Target, a DUF2141 domain-containing protein from Bacteroidota: MKKISFILVFLLSFGIIAHSQSITFNITGIQKAIGRIHLGFFTNEKDYKIEKPTINKYISKKDLKNGKITVRFDDIPAGTYGVCLLDDENENGKMDYSFFIPQEGFGFSNYYHKGMSKPKFDSFKFDLDSGVHKVVEIKIRYM

Starting binder, a nanobody of 113 residues: DVQLQASGGGSVQAGGSLRLSCVASQNMSSFLYMGWYRQVPGSQRERVALIFLGKTSVAGSVEGRFTISRDNAKNSIYLQMNNLKPEDSAVYYCRAEYDGTYWGQGTQVTVSS

Here is the predicted structure of the unmutated complex.
């Protein structure tokens, strides 16, 4: 009786949750707990080339453990994506340069880019199908 | 092979402005990363500004005073430096990441009080 009531409330209040696909990002190679992580979602090569992400997510480093953060999103529409990561340690803008030299880290969904040329969208794109839970790996490389 | 040519340095009084230019020898739309760095003799080279996939960032010491920009038609990046201070005096280098790391030759900025 109470189980049916709680399920009904969830289905009526959060219908997207009942039908939402989800993505878990496993982010590795994070060097310091300063700044924050920016994820940019591109849906096609055209927007990637002009560097205009469709979705932007910001991730706090408060849960950083052994260079790793795992984060889940339940609100991403189904579709094709390529995800770019930027870790900008200088984002807080208040650091004293005499004690700290900020670095930039970057990464791509399911693709560890060893060169410095801009990778093709096809190299790191993935599909998120309706109702599917996707796990995406991003390993950060620092400049 | 990528060639980077930095220019626009010079001498100015404190409070003045300069605009640095860096021209790439090939289409920079394929570059992963471009940025401006500076170096004072006896110190390590420090990053001043960057462009990465539509995101720009500047060092905290120059926030609100320096702006990095990109003009794909001229195959160039710029560093607009406003309200210059004596501590901004340095050799400024542009950097690009493509199939390797490439540096411009540098351009001297000297700010007198």

The site combines strand residues of the target, including Cys84, Leu86, Phe106, Phe108 and Met143, with loop residues such as Glu51 and the stretch from Met116 to Lys118. The acidic Asp88 and Glu104 also face the binder, which uses all three CDR loops and part of its framework. Numbering runs sequentially along each chain, not by an antibody scheme. All structures and binding effects here come from computation rather than experiment.

What happens when the binder takes Ser30→Glu, Leu32→Tyr and Phe52→Ile together? The mutant is predicted to bind worse than the start. Leu32 in CDR1 originally rests against target Phe106, Phe108 and Met116, and Phe52 in CDR2 against Leu86 and Phe106, while Ser30 makes little contact. Disturbing this hydrophobic packing may be the cost, but the mutant cannot be placed reliably, and no single mutation can be blamed.

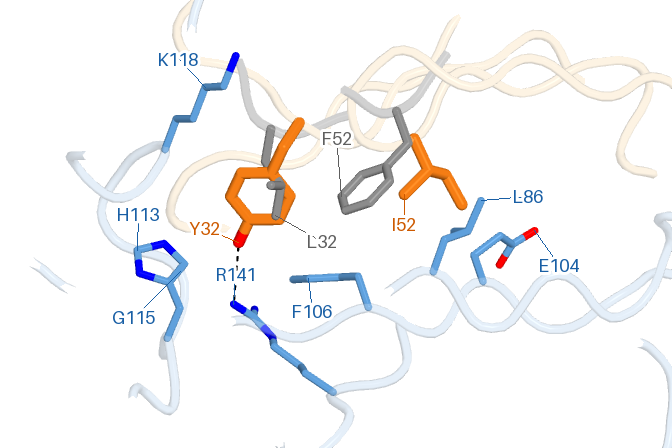
Leu32→Tyr and Phe52→Ile near target Leu86, Glu104 and Phe106, with old side chains gray, new ones orange and target residues blue. The close-ups each come from a single predicted structure, whose polar contacts are dashed; only those that persist from model to model count as bonds in the text.

How do Leu32→Ser, Ser57→Thr and Arg95→Gln fare? Predicted affinity is lower, so the start remains the running best. Serine offers little of Leu32's nonpolar surface, and threonine could disturb Ser57's hydrogen bond to target Asp88; Arg95 only grazes target Met143. These explanations are tentative, since the mutant's position is again uncertain.

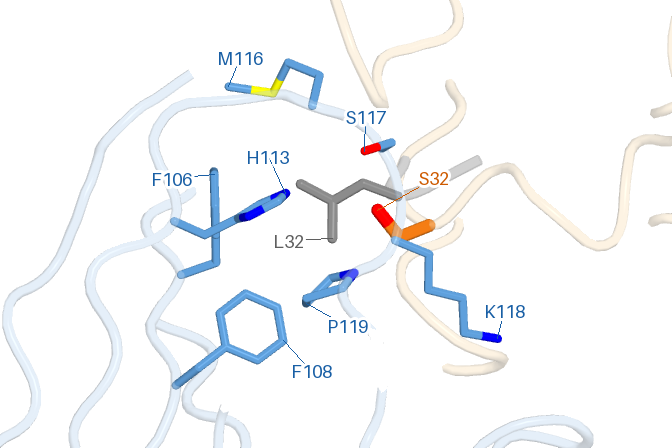
Leu32→Ser, overlaid on the earlier design's pose, near target Phe106, Phe108 and Met116.

What about Ser29→Glu, Glu97→Val and Tyr98→His? This mutant ranks higher and becomes the running best. In CDR1, Glu29 turns a faint contact with target Lys118 into a hydrogen bond involving the backbone. In CDR3, Val97 lies against target Met116 and Met143 as glutamate did, plausibly suiting them better because it is nonpolar. His98 gives up tyrosine's packing and backbone bond with target Ser117. The gain belongs to the three mutations jointly.

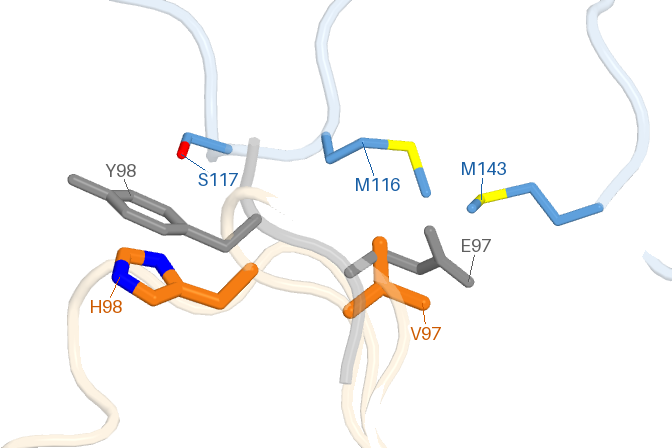
Glu97→Val and Tyr98→His beside target Met116, Ser117 and Met143.

What does Leu53→Ala do in CDR2? It is computed to be favorable and is carried forward. Leucine touches target Tyr48, Glu51, Cys84, Phe108 and Lys118; alanine sits against Phe42 and Cys84 and makes a backbone hydrogen bond to Glu51. Binder Leu50 and Phe52 gain packing on target Leu86 and Cys84 respectively, and binder Tyr37 bonds to target Glu104. The smaller side chain may let the whole loop settle closer.

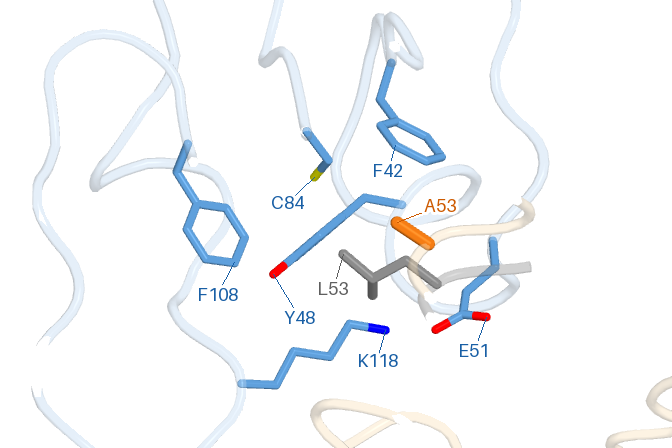
Leu53→Ala among target Phe42, Tyr48, Glu51, Cys84 and Phe108.

Does Asp99→Glu in CDR3 matter? Predicted binding is essentially unchanged, and Asp99 stays. Both residues pair backbone to backbone with target Met116 and hydrogen-bond to Ser117, the new one through a backbone group. The extra side-chain length seems to add little.

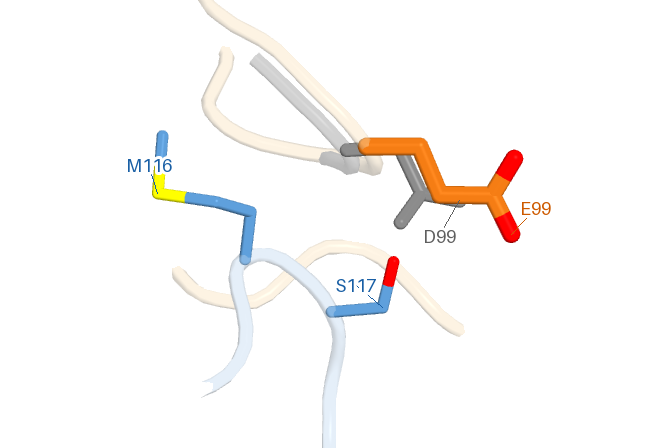
Asp99→Glu beside target Met116 and Ser117.

And Asp99→Met? The mutant ranks lower and is set aside. The backbone pairing with target Met116 survives, but the hydrogen bond to Ser117 disappears. A nonpolar side chain may be less suited to this spot beside a serine.

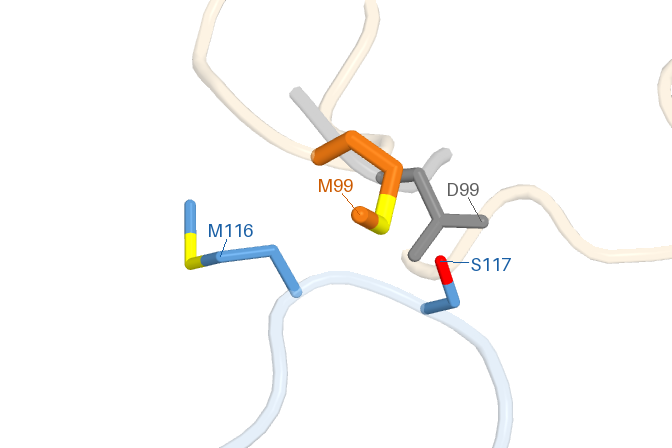
Asp99→Met beside target Met116 and Ser117.

What follows from Phe31→Leu in CDR1? Predicted affinity is much lower, and Phe31 is kept. The ring only brushes target Glu51 and Lys118, and leucine only Lys118, so direct contacts explain little. However, binder Leu32, Tyr33 and Phe52 lose their packing on target Met116, Glu104 and Phe108 respectively. Phe31 may hold these neighbors in position.

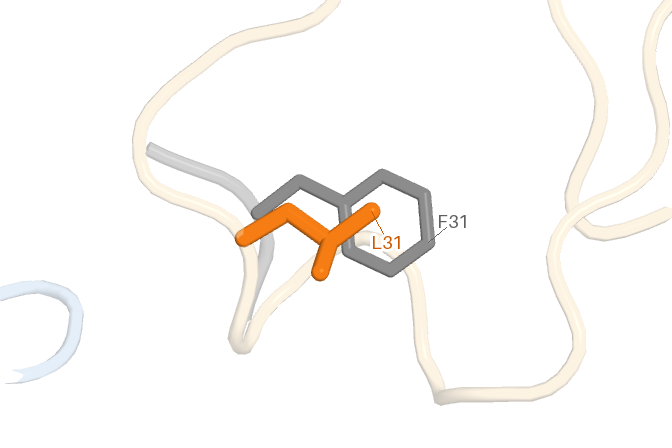
Phe31→Leu, with no target residue near enough to be drawn.

What is the effect of Ser30→Asn, next door? Predicted binding is improved, giving a new running best. Serine lightly touches target Lys118, and asparagine also reaches toward Lys49. Binder Asn72 gains packing and a hydrogen bond to the backbone of target Ile50, while binder Tyr33, Tyr37 and Arg95 lose contacts with target Glu104. This trade does not clearly explain the gain.

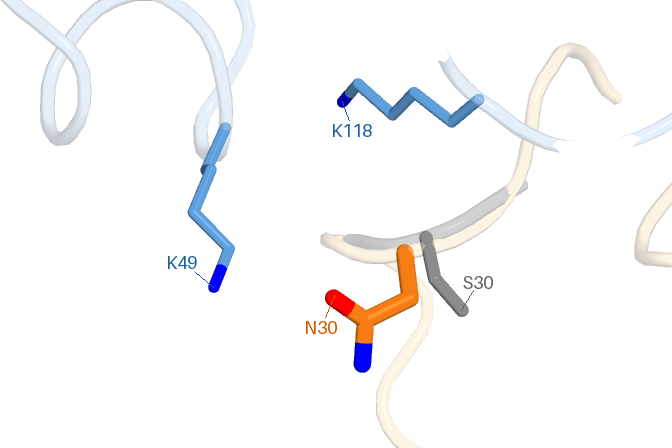
Ser30→Asn near target Lys49 and Lys118.

How does Thr101→Asp in CDR3 compare? It is predicted to bind far worse and is dropped. Threonine makes only marginal contact with target Met116, and the mutant has no dependable modelled position. The new charge or an altered loop shape might be responsible, but the contacts cannot say.

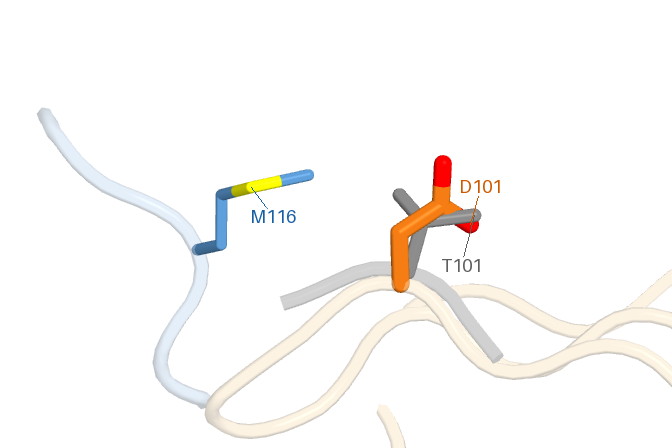
Thr101→Asp, overlaid on the earlier design's pose, near target Met116.

What comes of removing a hydroxyl with Tyr33→Phe in CDR1? The mutant ranks higher and becomes the running best. Tyrosine packs against target Met143, whereas phenylalanine also reaches Glu104 and Phe106. Binder Tyr37 regains its bond to target Glu104, and binder Gly60 pairs with the backbone of target Asn90. A purely nonpolar ring probably fits more easily beside the target's methionine and phenylalanine.

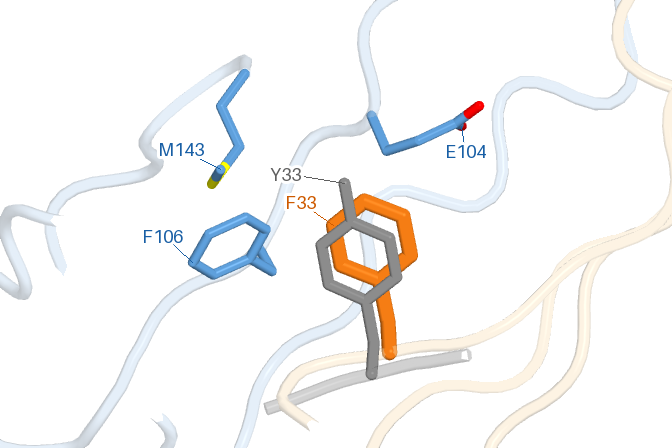
Tyr33→Phe against target Glu104, Phe106 and Met143.

Does reversing a charge with Asp99→Arg make a difference? Predicted affinity is about the same, so the running best stands. Arginine keeps the backbone pairing with target Met116 and adds a backbone bond to Ser117, to which aspartate no longer bonds in this design. CDR1 gains bonds to target Lys118, but binder Phe33 loses contact with target Phe106. With either charge tolerated, position 99 appears to work mainly through its backbone.

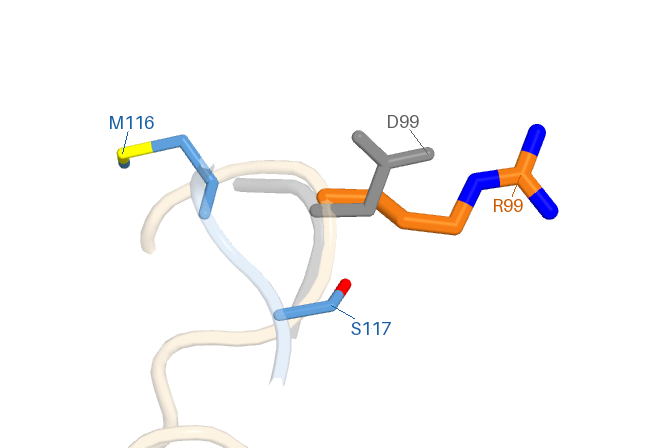
Asp99→Arg beside target Met116 and Ser117.

What if Asp99→Arg comes with Lys55→Leu and Val58→Tyr in CDR2? The combination is computed to be favorable, and all three are carried forward. Lys55 touches target His38 and Leu86 and hydrogen-bonds to Asn56 and Tyr58. Leucine trades those bonds for nonpolar packing across His38, Gly40, Leu85 and Leu86. The binder's own Tyr58, like the valine before it, only skims the target around Asp88 and Asn90. Since Arg99 alone is neutral, Leu55 is a plausible source of the gain, though it is never tested separately.

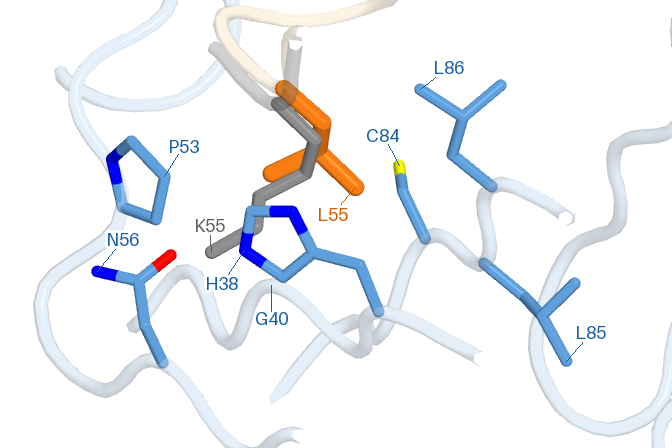
Lys55→Leu near target His38, Gly40, Asn56, Leu85 and Leu86.

Where do Phe52→Gly, Ala53→Leu and His98→Lys lead? Predicted binding is greatly reduced, and none is kept. Glycine surrenders Phe52's packing on target Cys84, Leu85, Leu86, Phe106 and Phe108. Leu53 reaches some of that surface, apparently without compensating. Lys98 loses the hydrogen bonds that His98 by now makes to target Met116 and Ser117. Losing the ring is a likely cause, but all three mutations may contribute.

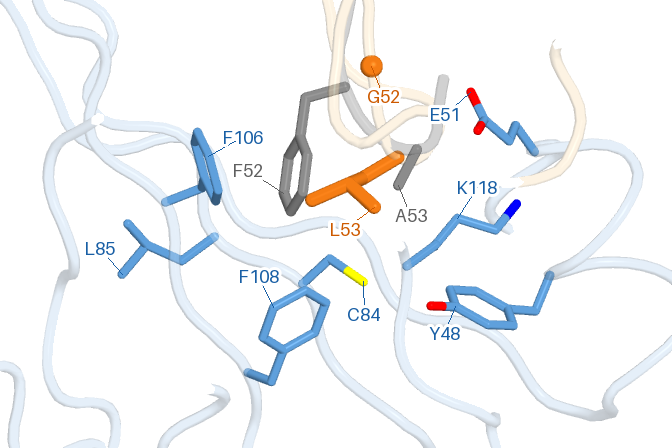
Phe52→Gly and Ala53→Leu near target Glu51, Cys84, Leu85, Phe106 and Phe108.

How does Thr56→Tyr in CDR2 turn out? It ranks about level with the running best, which keeps Thr56. Both residues make only glancing contact with target His38, Leu86 and Asp88, so the larger ring seems to find nothing more to grip.

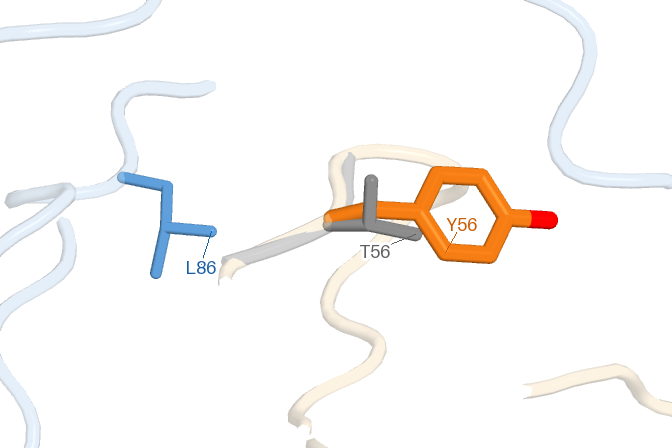
Thr56→Tyr near target Leu86.

What does Leu32→Gly do on its own? The mutant is predicted to bind far worse and is discarded. Leucine packs against target Phe106, Met116 and Ser117, while glycine hardly reaches the target. Binder Leu50 and Phe52 also lose packing, on target Leu86 and Cys84. Leucine probably fills a hydrophobic space that supports the wider interface, consistent with the lower ranks of the earlier mutants carrying tyrosine or serine here.

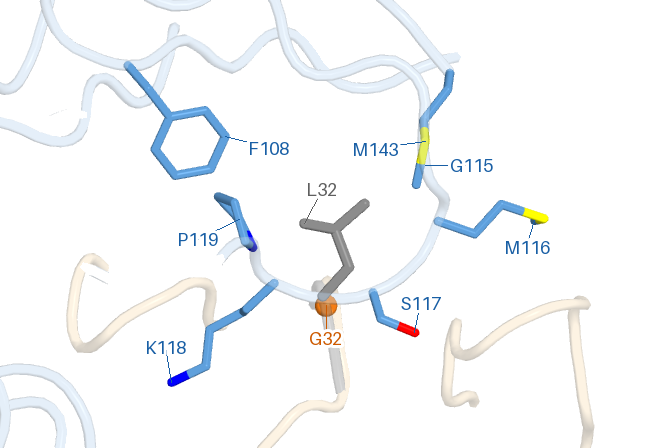
Leu32→Gly near target Phe108, Met116, Ser117 and Lys118.

The best design overall carries Ser29→Glu, Ser30→Asn, Tyr33→Phe, Leu53→Ala, Lys55→Leu, Val58→Tyr, Glu97→Val, Tyr98→His and Asp99→Arg. It ranks far higher than the start, and its interface is modelled with confidence.

Its sequence is: DVQLQASGGGSVQAGGSLRLSCVASQNMENFLFMGWYRQVPGSQRERVALIFAGLTSYAGSVEGRFTISRDNAKNSIYLQMNNLKPEDSAVYYCRAVHRGTYWGQGTQVTVSS

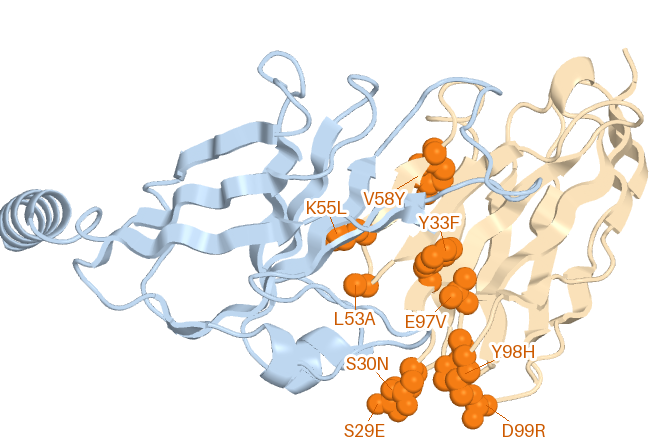
The whole final complex, with the target pale blue, the binder pale orange and side chains that differ from the start as orange spheres.

For this target, the predictions favor a hydrophobic center made of binder Leu32, Phe33 and Phe52, covering target Cys84, Leu86, Phe106, Phe108, Met116 and Met143. They favor a small residue at binder position 53, against target Phe42 and Cys84. Nonpolar Leu55 and Val97 extend this packing, though each is supported only as part of a combination.

Around that center, the favored design is polar. Binder Glu29 and Arg70 form salt bridges with target Lys49 and Glu51 respectively, Tyr37 and Arg47 engage target Glu104, and Ser57 bonds to target Asp88. Binder Asn30, His98 and Arg99 pair with the target backbone at Lys118 and Met116, and position 99 accepts either charge.

The predictions argue against stripping the side chain from binder Leu32 or, less certainly, Phe52, and against leucine at 53 or methionine at 99. They also favor keeping Phe31 and Thr101: both scarcely touch the target, yet leucine at 31 and aspartate at 101 each sharply lower predicted affinity.